# Side-chain substitutions in a minibinder against PurS

The target was phosphoribosylformylglycinamidine synthase subunit PurS from Candidatus Altarchaeota.

Target sequence: MEFNVEIKVKLKKGVLNPEASTVKRALNLLGYKEVLDVKTAKIIRLSVEAENEEKARKLVGDMCKRLLVNPVIEEYEIIIS

Starting binder sequence: NIVIDENDPPAVRSIKKMHQGETAAYYGLLFLEKVKKGEDPEEVLEELSKKVEDFDEDIQEDFLDAFENFIETGDEEEYLDKVTKIYLTYVYNQ

The predicted pose of the binder on its target:
């Protein structure tokens, strides 16, 4: 069966965001001093073949742990529809 | 974990290296935050260097270069520029 999966990747609570820091610094240098805060997140969408939803979730969870998600600074949520 | 295996295919190694670069940039930001809160710079560096000791050598070199620059100059903006360069080099500019 084919499952459409969305992975929402965001920073763990309290973690400094190097992408957001980089973007904020760049915006300030371009003259946008009004920028007080930047937050970023990542969405990964993929389709997988699996026997059922539970197995699809386990398969994608393994992908997150092995490759797609940075375990030091990020957490993830798997949504299957 | 973002550890690169010698048998990893090139694309896998590249993605893991991006994670390592992102993590090193995070530690670069964390270093400055801790020092501004009054922690000893050399103790903080020693702690954070252990966390990146398994990273690719060029990432480790760039991380240590940023630290040495800050110790020598005390210039926060120049340090942050070097941390930003780590992020750009390994995450945006492969």
């Amino acid at each position: 069966m084919e499952f459409n999966v969305e992975i929402k990747v965001k920073l763990k609570k309290g973690v400094l965001n190097p992408e957001a820091s980089t973007v904020k610094r760049a915006l300030n240098l371009l003259g946008y001093k009004e920028v007080l805060d930047v937050k970023t997140a990542k969405i990964i969408r993929l389709s997988v073949e699996a026997e059922n939803e539970e197995k699809a979730r386990k398969l994608v969870g393994d992908m997150c742990k092995r490759l797609l998600v940075n375990p030091v600074i990020e957490e993830y949520e798997i949504i299957i529809s | 974990n973002i550890v690169i295996d010698e048998n990893d295919p090139p694309a896998v190694r590249s993605i893991k290296k991006m994670h390592q670069g992102e993590t090193a940039a995070y530690y670069g930001l964390l270093f400055l935050e801790k020092v501004k809160k009054g922690e000893d710079p050399e103790e903080v560096l020693e702690e954070l260097s252990k966390k990146v000791e398994d990273f690719d050598e060029d990432i480790q070199e760039d991380f240590l270069d940023a630290f040495e620059n800050f110790i020598e100059t005390g210039d926060e903006e120049e340090y942050l520029d070097k941390v930003t360069k780590i992020y750009l080099t390994y995450v945006y500019n492969q």

All structures and binding outcomes were computed predictions, not measurements.

## 1. Positions 22 and 33

Valine replaced binder Glu22, which hydrogen-bonded to target Asn70, and methionine replaced Glu33, which touched target Leu16. The pair made predicted binding about the same, and the starting design remained the running best. Met33 still met Leu16, while Val22 lost the bond, a cost perhaps offset by removing a negative charge near target Glu74.

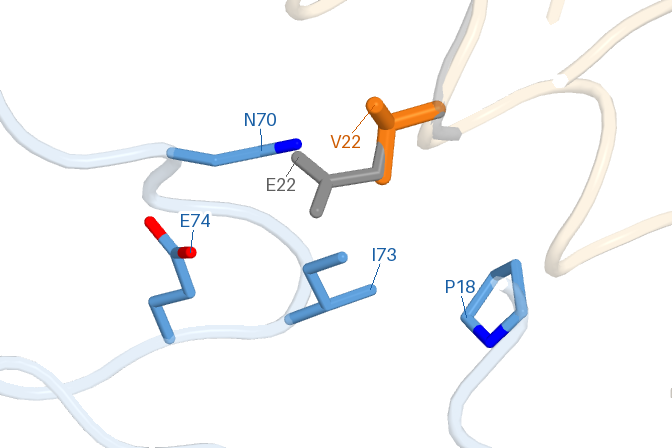
Valine (orange) in place of binder Glu22 (gray), with target Pro18, Asn70, Ile73 and Glu74 (blue). Each close-up shows one of several predicted models, with close polar atoms joined by dashes; only those that persist from model to model count as bonds in the text.

## 2. Positions 12, 15 and 87

This variant had isoleucine in place of binder Val12 and valine in place of Ile15, both near target Leu67, and arginine in place of Tyr87, which lay against target Pro18 and Glu19. With these in place, predicted binding fell. Arg87 found no stable partner and the salt bridges to target Arg25 disappeared, so removing the ring plausibly contributed.

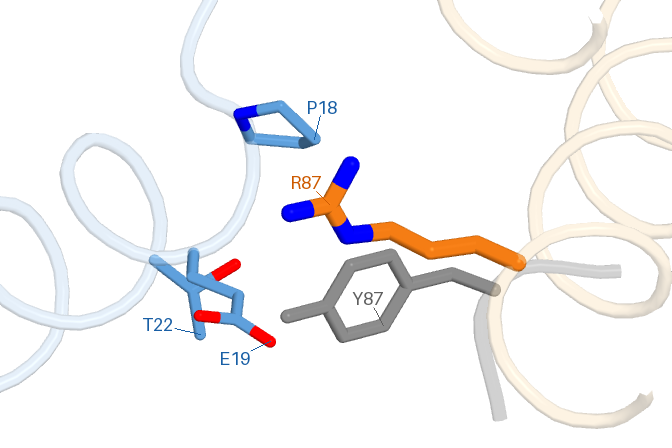
Arginine in place of binder Tyr87, with target Pro18, Glu19 and Thr22.

## 3. Position 29

Tryptophan replaced binder Leu29, which rested on target Leu16 and Pro18. Against the running best, the computed outcome was essentially flat, and leucine stayed. The ring met target Ser21 instead, apparently trading one contact surface for another.

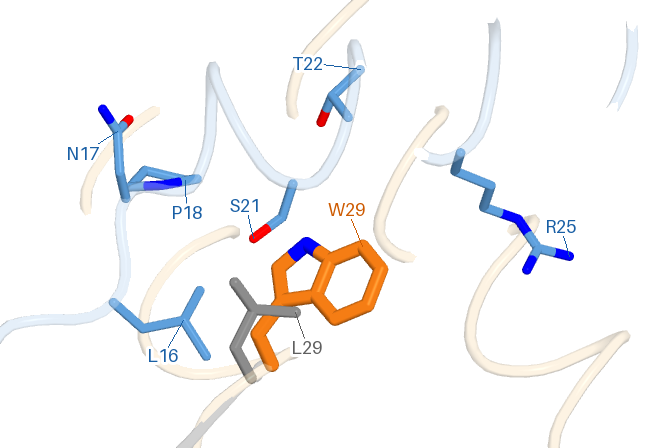
Tryptophan in place of binder Leu29, with target Leu16, Pro18 and Ser21.

## 4. Position 87

Phenylalanine replaced binder Tyr87, the helix 4 ring against target Pro18 and Glu19. The substitution made predicted binding stronger, and this variant became the running best. Phe87 kept both contacts and added target Thr22, suggesting that the ring settled better without a hydroxyl to accommodate.

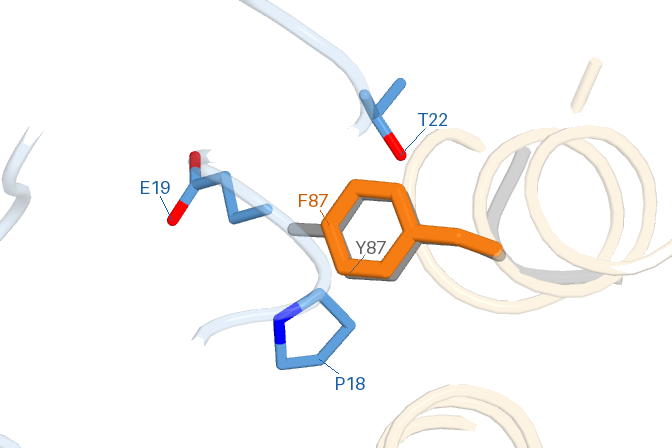
Phenylalanine in place of binder Tyr87, with target Pro18, Glu19 and Thr22.

## 5. Positions 22 and 87

Lysine replaced binder Glu22, a partner of target Asn70, and leucine replaced Phe87, which covered target Pro18, Glu19 and Thr22. With both in place, modeled binding fell. Lys22 formed a salt bridge with target Glu74, but this apparently could not offset losing its bond to Asn70 and the contact between position 87 and Thr22.

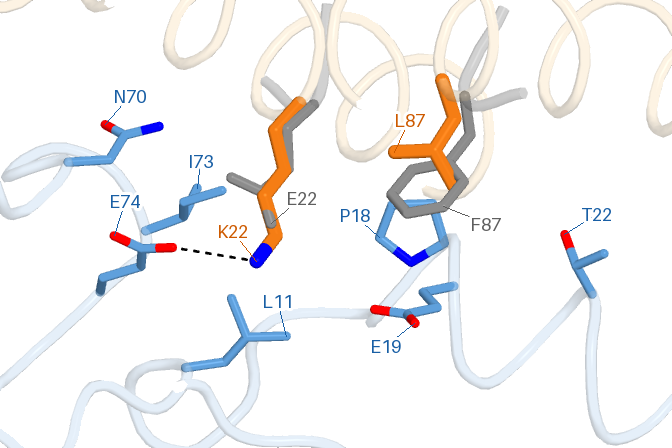
Lysine and leucine in place of binder Glu22 and Phe87, with target Pro18, Thr22, Asn70 and Glu74.

## 6. Positions 26 and 29

Arginine replaced binder Tyr26, which contacted target Val15, Leu16, Pro18 and Ile73, and valine replaced Leu29, which touched target Leu16, Pro18 and Ser21. The computed outcome was strongly negative for binding relative to the running best. No reliable docked arrangement emerged, possibly because both substitutions stripped cover from the same hydrophobic patch.

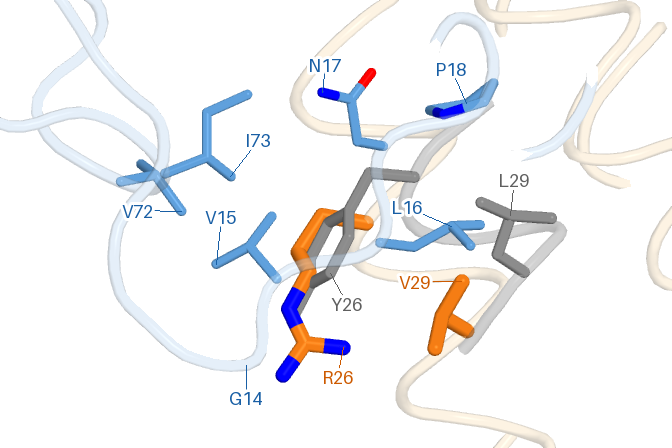
Arginine and valine in place of binder Tyr26 and Leu29, with target Val15, Leu16, Pro18 and Ile73.

## 7. Position 26

Arginine alone replaced binder Tyr26 on that patch of the target. It made predicted binding far weaker, again leaving the binder's placement uncertain. A flexible, charged side chain was probably a poor substitute for a flat ring among nonpolar neighbors.

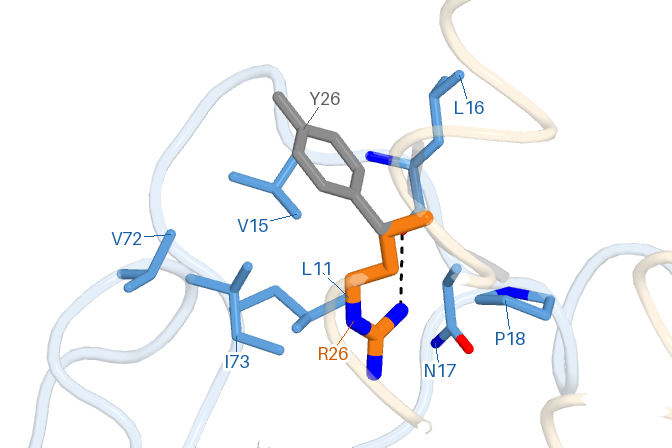
Arginine in place of binder Tyr26, with target Val15, Leu16, Pro18 and Ile73.

## 8. Positions 25 and 80

Leucine replaced binder Ala25, against target Pro18, and valine replaced Leu80, which grazed target Arg25. With these in place, predicted binding fell sharply. Leu25 still touched Pro18, but Val80 made no lasting contact and binder Glu22 left target Asn70 and Ile73. The bulkier leucine may have displaced helix 1, although neither substitution was tested alone.

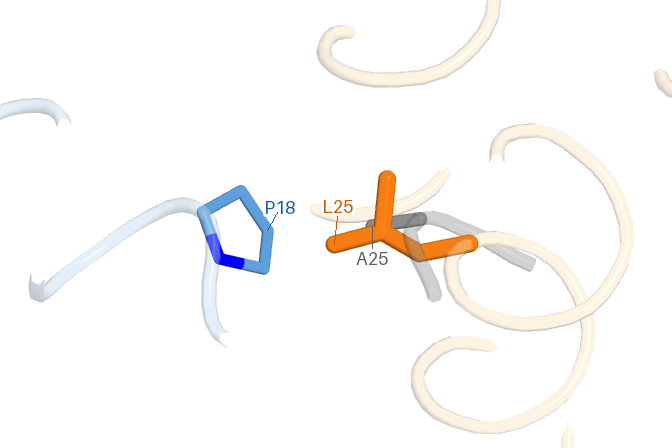
Leucine in place of binder Ala25, with target Pro18.

## 9. Position 29

Valine alone replaced binder Leu29, which spanned target Leu16, Pro18 and Ser21. Compared with the running best, the computed outcome was much poorer. Val29 no longer reached Ser21, and binder Tyr26 and Phe87 lost target Pro18 and Thr22, respectively. Since tryptophan had been tolerated, the position seemed to need reach, although valine's low helix propensity may also have mattered.

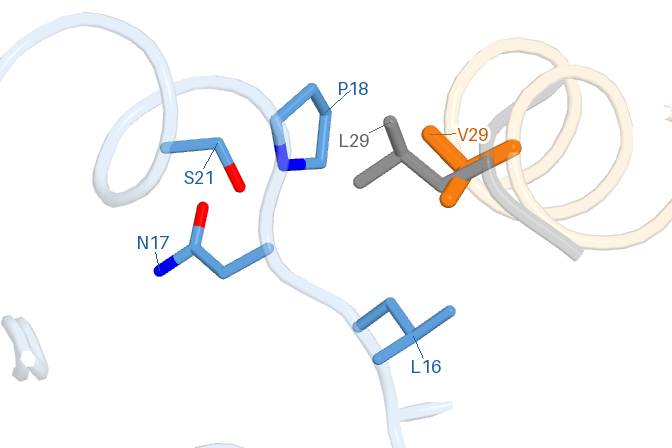
Valine in place of binder Leu29, with target Leu16, Pro18 and Ser21.

## 10. Positions 22 and 87

Aspartate replaced binder Glu22, bonded to target Asn70, and tyrosine replaced Phe87, which reached target Thr22. Together they made predicted binding weaker. Both contacts vanished, while the shorter acid remained near target Glu74, presumably retaining the repulsion without a compensating bond.

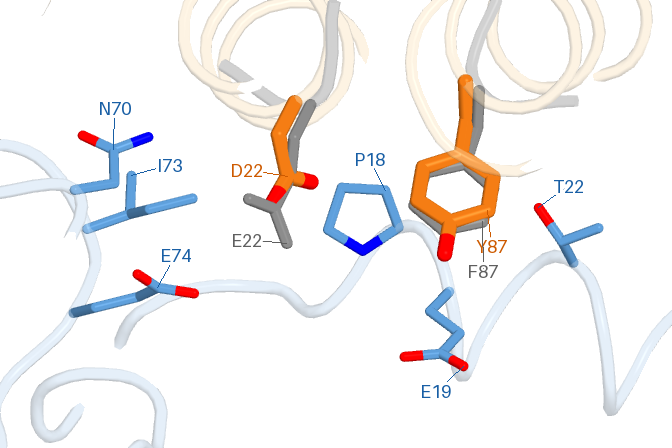
Aspartate and tyrosine in place of binder Glu22 and Phe87, with target Thr22, Asn70 and Glu74.

## 11. Position 19

Arginine replaced binder His19, which hydrogen-bonded to the backbone of target Leu67 and lay against target Asn70. With arginine in place, modeled binding fell. Arg19 bonded to the backbone of target Leu68 instead and approached target Lys42, whose like charge probably disfavored it.

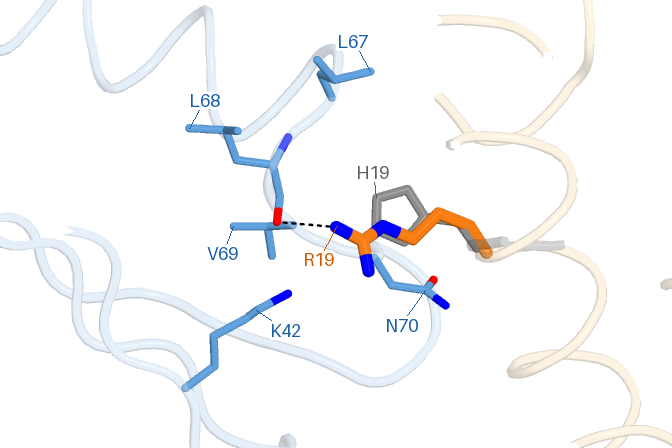
Arginine in place of binder His19, with target Lys42, Leu67, Leu68 and Asn70.

## 12. Positions 45 and 88

Phenylalanine replaced binder Leu45, in helix 2 with no stable target contact, and glutamine replaced Leu88, which touched target Thr22. The computed outcome was positive for binding, making this variant the running best. Phe45 stayed off the interface and Gln88 kept Thr22. Binder Thr84 gained packing against target Ser21 and Arg25 but lost its hydrogen bond to the latter. These contacts did not clearly explain the gain.

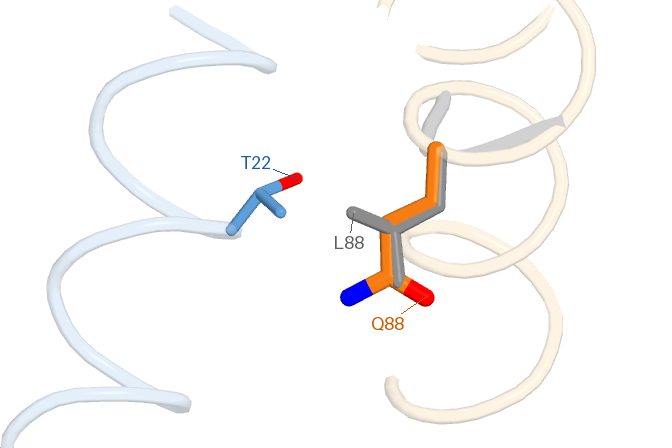
Glutamine in place of binder Leu88, with target Thr22.

## 13. Positions 87 and 92

Tyrosine replaced binder Phe87, over target Pro18, Glu19 and Thr22, and phenylalanine replaced Tyr92, which hydrogen-bonded to Glu19. The pair made predicted binding weaker. Tyr87 kept those contacts, whereas Phe92 shifted to target Thr22 and Val23. Both the lost bond and the restored hydroxyl at position 87 may have contributed.

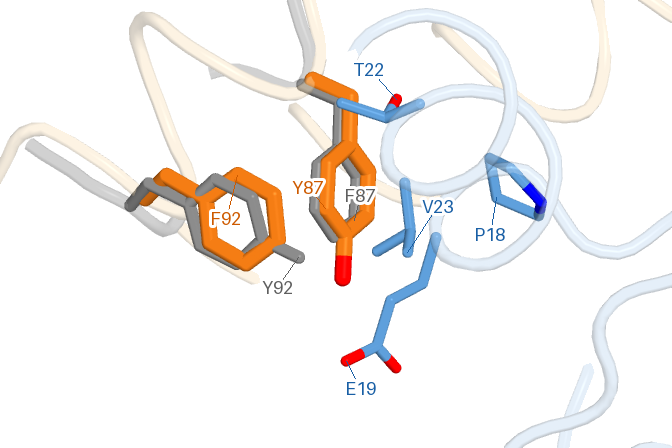
Tyrosine and phenylalanine in place of binder Phe87 and Tyr92, with target Pro18, Glu19, Thr22 and Val23.

## 14. Position 84

Aspartate replaced binder Thr84, which sat against target Ser21, Thr22 and Arg25. With it in place, predicted binding fell. Asp84 gained a hydrogen bond to Thr22 and a salt bridge to Arg25, but binder Phe87 and Gln88 both lost Thr22. In this setting, the lost packing may have outweighed the polar gains.

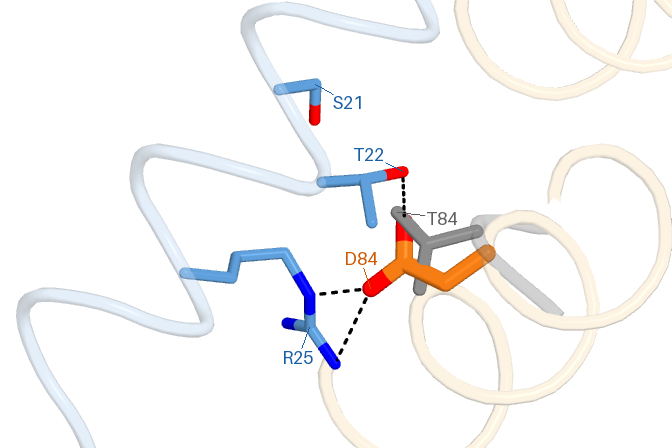
Aspartate in place of binder Thr84, with target Ser21, Thr22 and Arg25.

## 15. Positions 2, 84 and 88

This variant had methionine in place of binder Ile2, on target Pro71, together with aspartate in place of Thr84 and leucine in place of Gln88, both on target Thr22. The computed outcome favored it over the running best, which it replaced. Met2 kept Pro71, and Asp84 again bonded to Thr22 and target Arg25, but now binder Phe87 and Leu88 both held Thr22. Leucine may have preserved the packing around the aspartate, though its effect was not separated from methionine's.

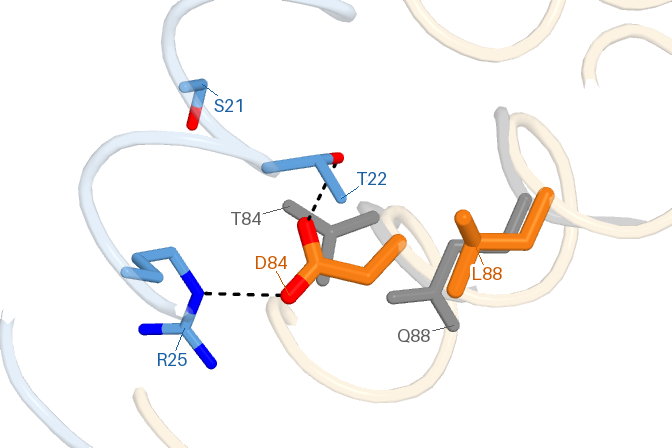
Aspartate and leucine in place of binder Thr84 and Gln88, with target Ser21, Thr22 and Arg25.

## 16. Positions 22 and 92

Glutamine replaced binder Glu22 and phenylalanine replaced Tyr92, residues that hydrogen-bonded to target Asn70 and Glu19, respectively. These substitutions made predicted binding weaker. Gln22 bonded to both Asn70 and target Glu74, while Phe92 merely brushed Glu19, making the missing hydroxyl the likelier cause.

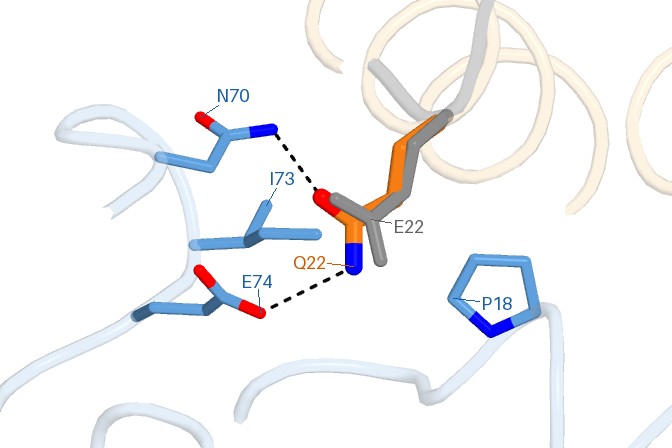
Glutamine in place of binder Glu22, with target Asn70, Ile73 and Glu74.

## 17. Positions 19, 26 and 30

Serine replaced binder His19, bonded to target Leu67; leucine replaced Tyr26, on the target's hydrophobic patch; and methionine replaced Leu30, against target Leu16. With all three in place, modeled binding fell. Ser19 lost the Leu67 bond, Leu26 no longer reached target Val72, and Met30 scarcely met Leu16, so the cost may have been shared.

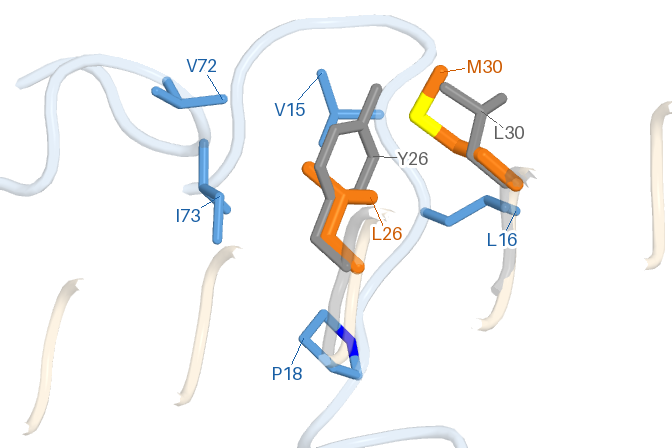
Leucine and methionine in place of binder Tyr26 and Leu30, with target Val15, Leu16, Pro18, Val72 and Ile73.

## The resulting design

Variant 15 was the best overall, with a confidently modeled interface and far stronger predicted binding than the starting design. It carried forward Met2, Phe45, Asp84 and Phe87, with Leu88 restored.

Final binder sequence: NMVIDENDPPAVRSIKKMHQGETAAYYGLLFLEKVKKGEDPEEVFEELSKKVEDFDEDIQEDFLDAFENFIETGDEEEYLDKVDKIFLTYVYNQ

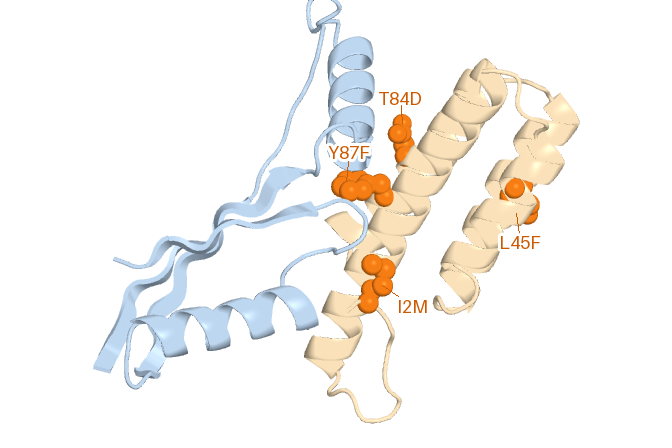
The final complex, with the target pale blue, the binder pale orange and side chains differing from the start as orange spheres.

## What the predictions favored

On binder helix 1, the predictions favored substantial hydrophobic cover for target Val15, Leu16, Pro18, Val72 and Ile73, supplied by Tyr26 and a side chain of at least leucine's reach at position 29. Binder His19 suited the backbone of target Leu67, and Glu22 bonded to target Asn70, although that bond appeared dispensable in one variant.

On helix 4, they favored Phe87 over target Pro18, Glu19 and Thr22, and the Tyr92 hydroxyl toward Glu19. Binder Glu77, Asp81 and Asp84 paired with target Arg25, but Asp84 was favored only alongside Leu88 and Met2.

The predictions argued against arginine at binder position 19 or 26, valine at 29 and, less certainly, added bulk at 25. New salt bridges were not favored when surrounding contacts were lost with them.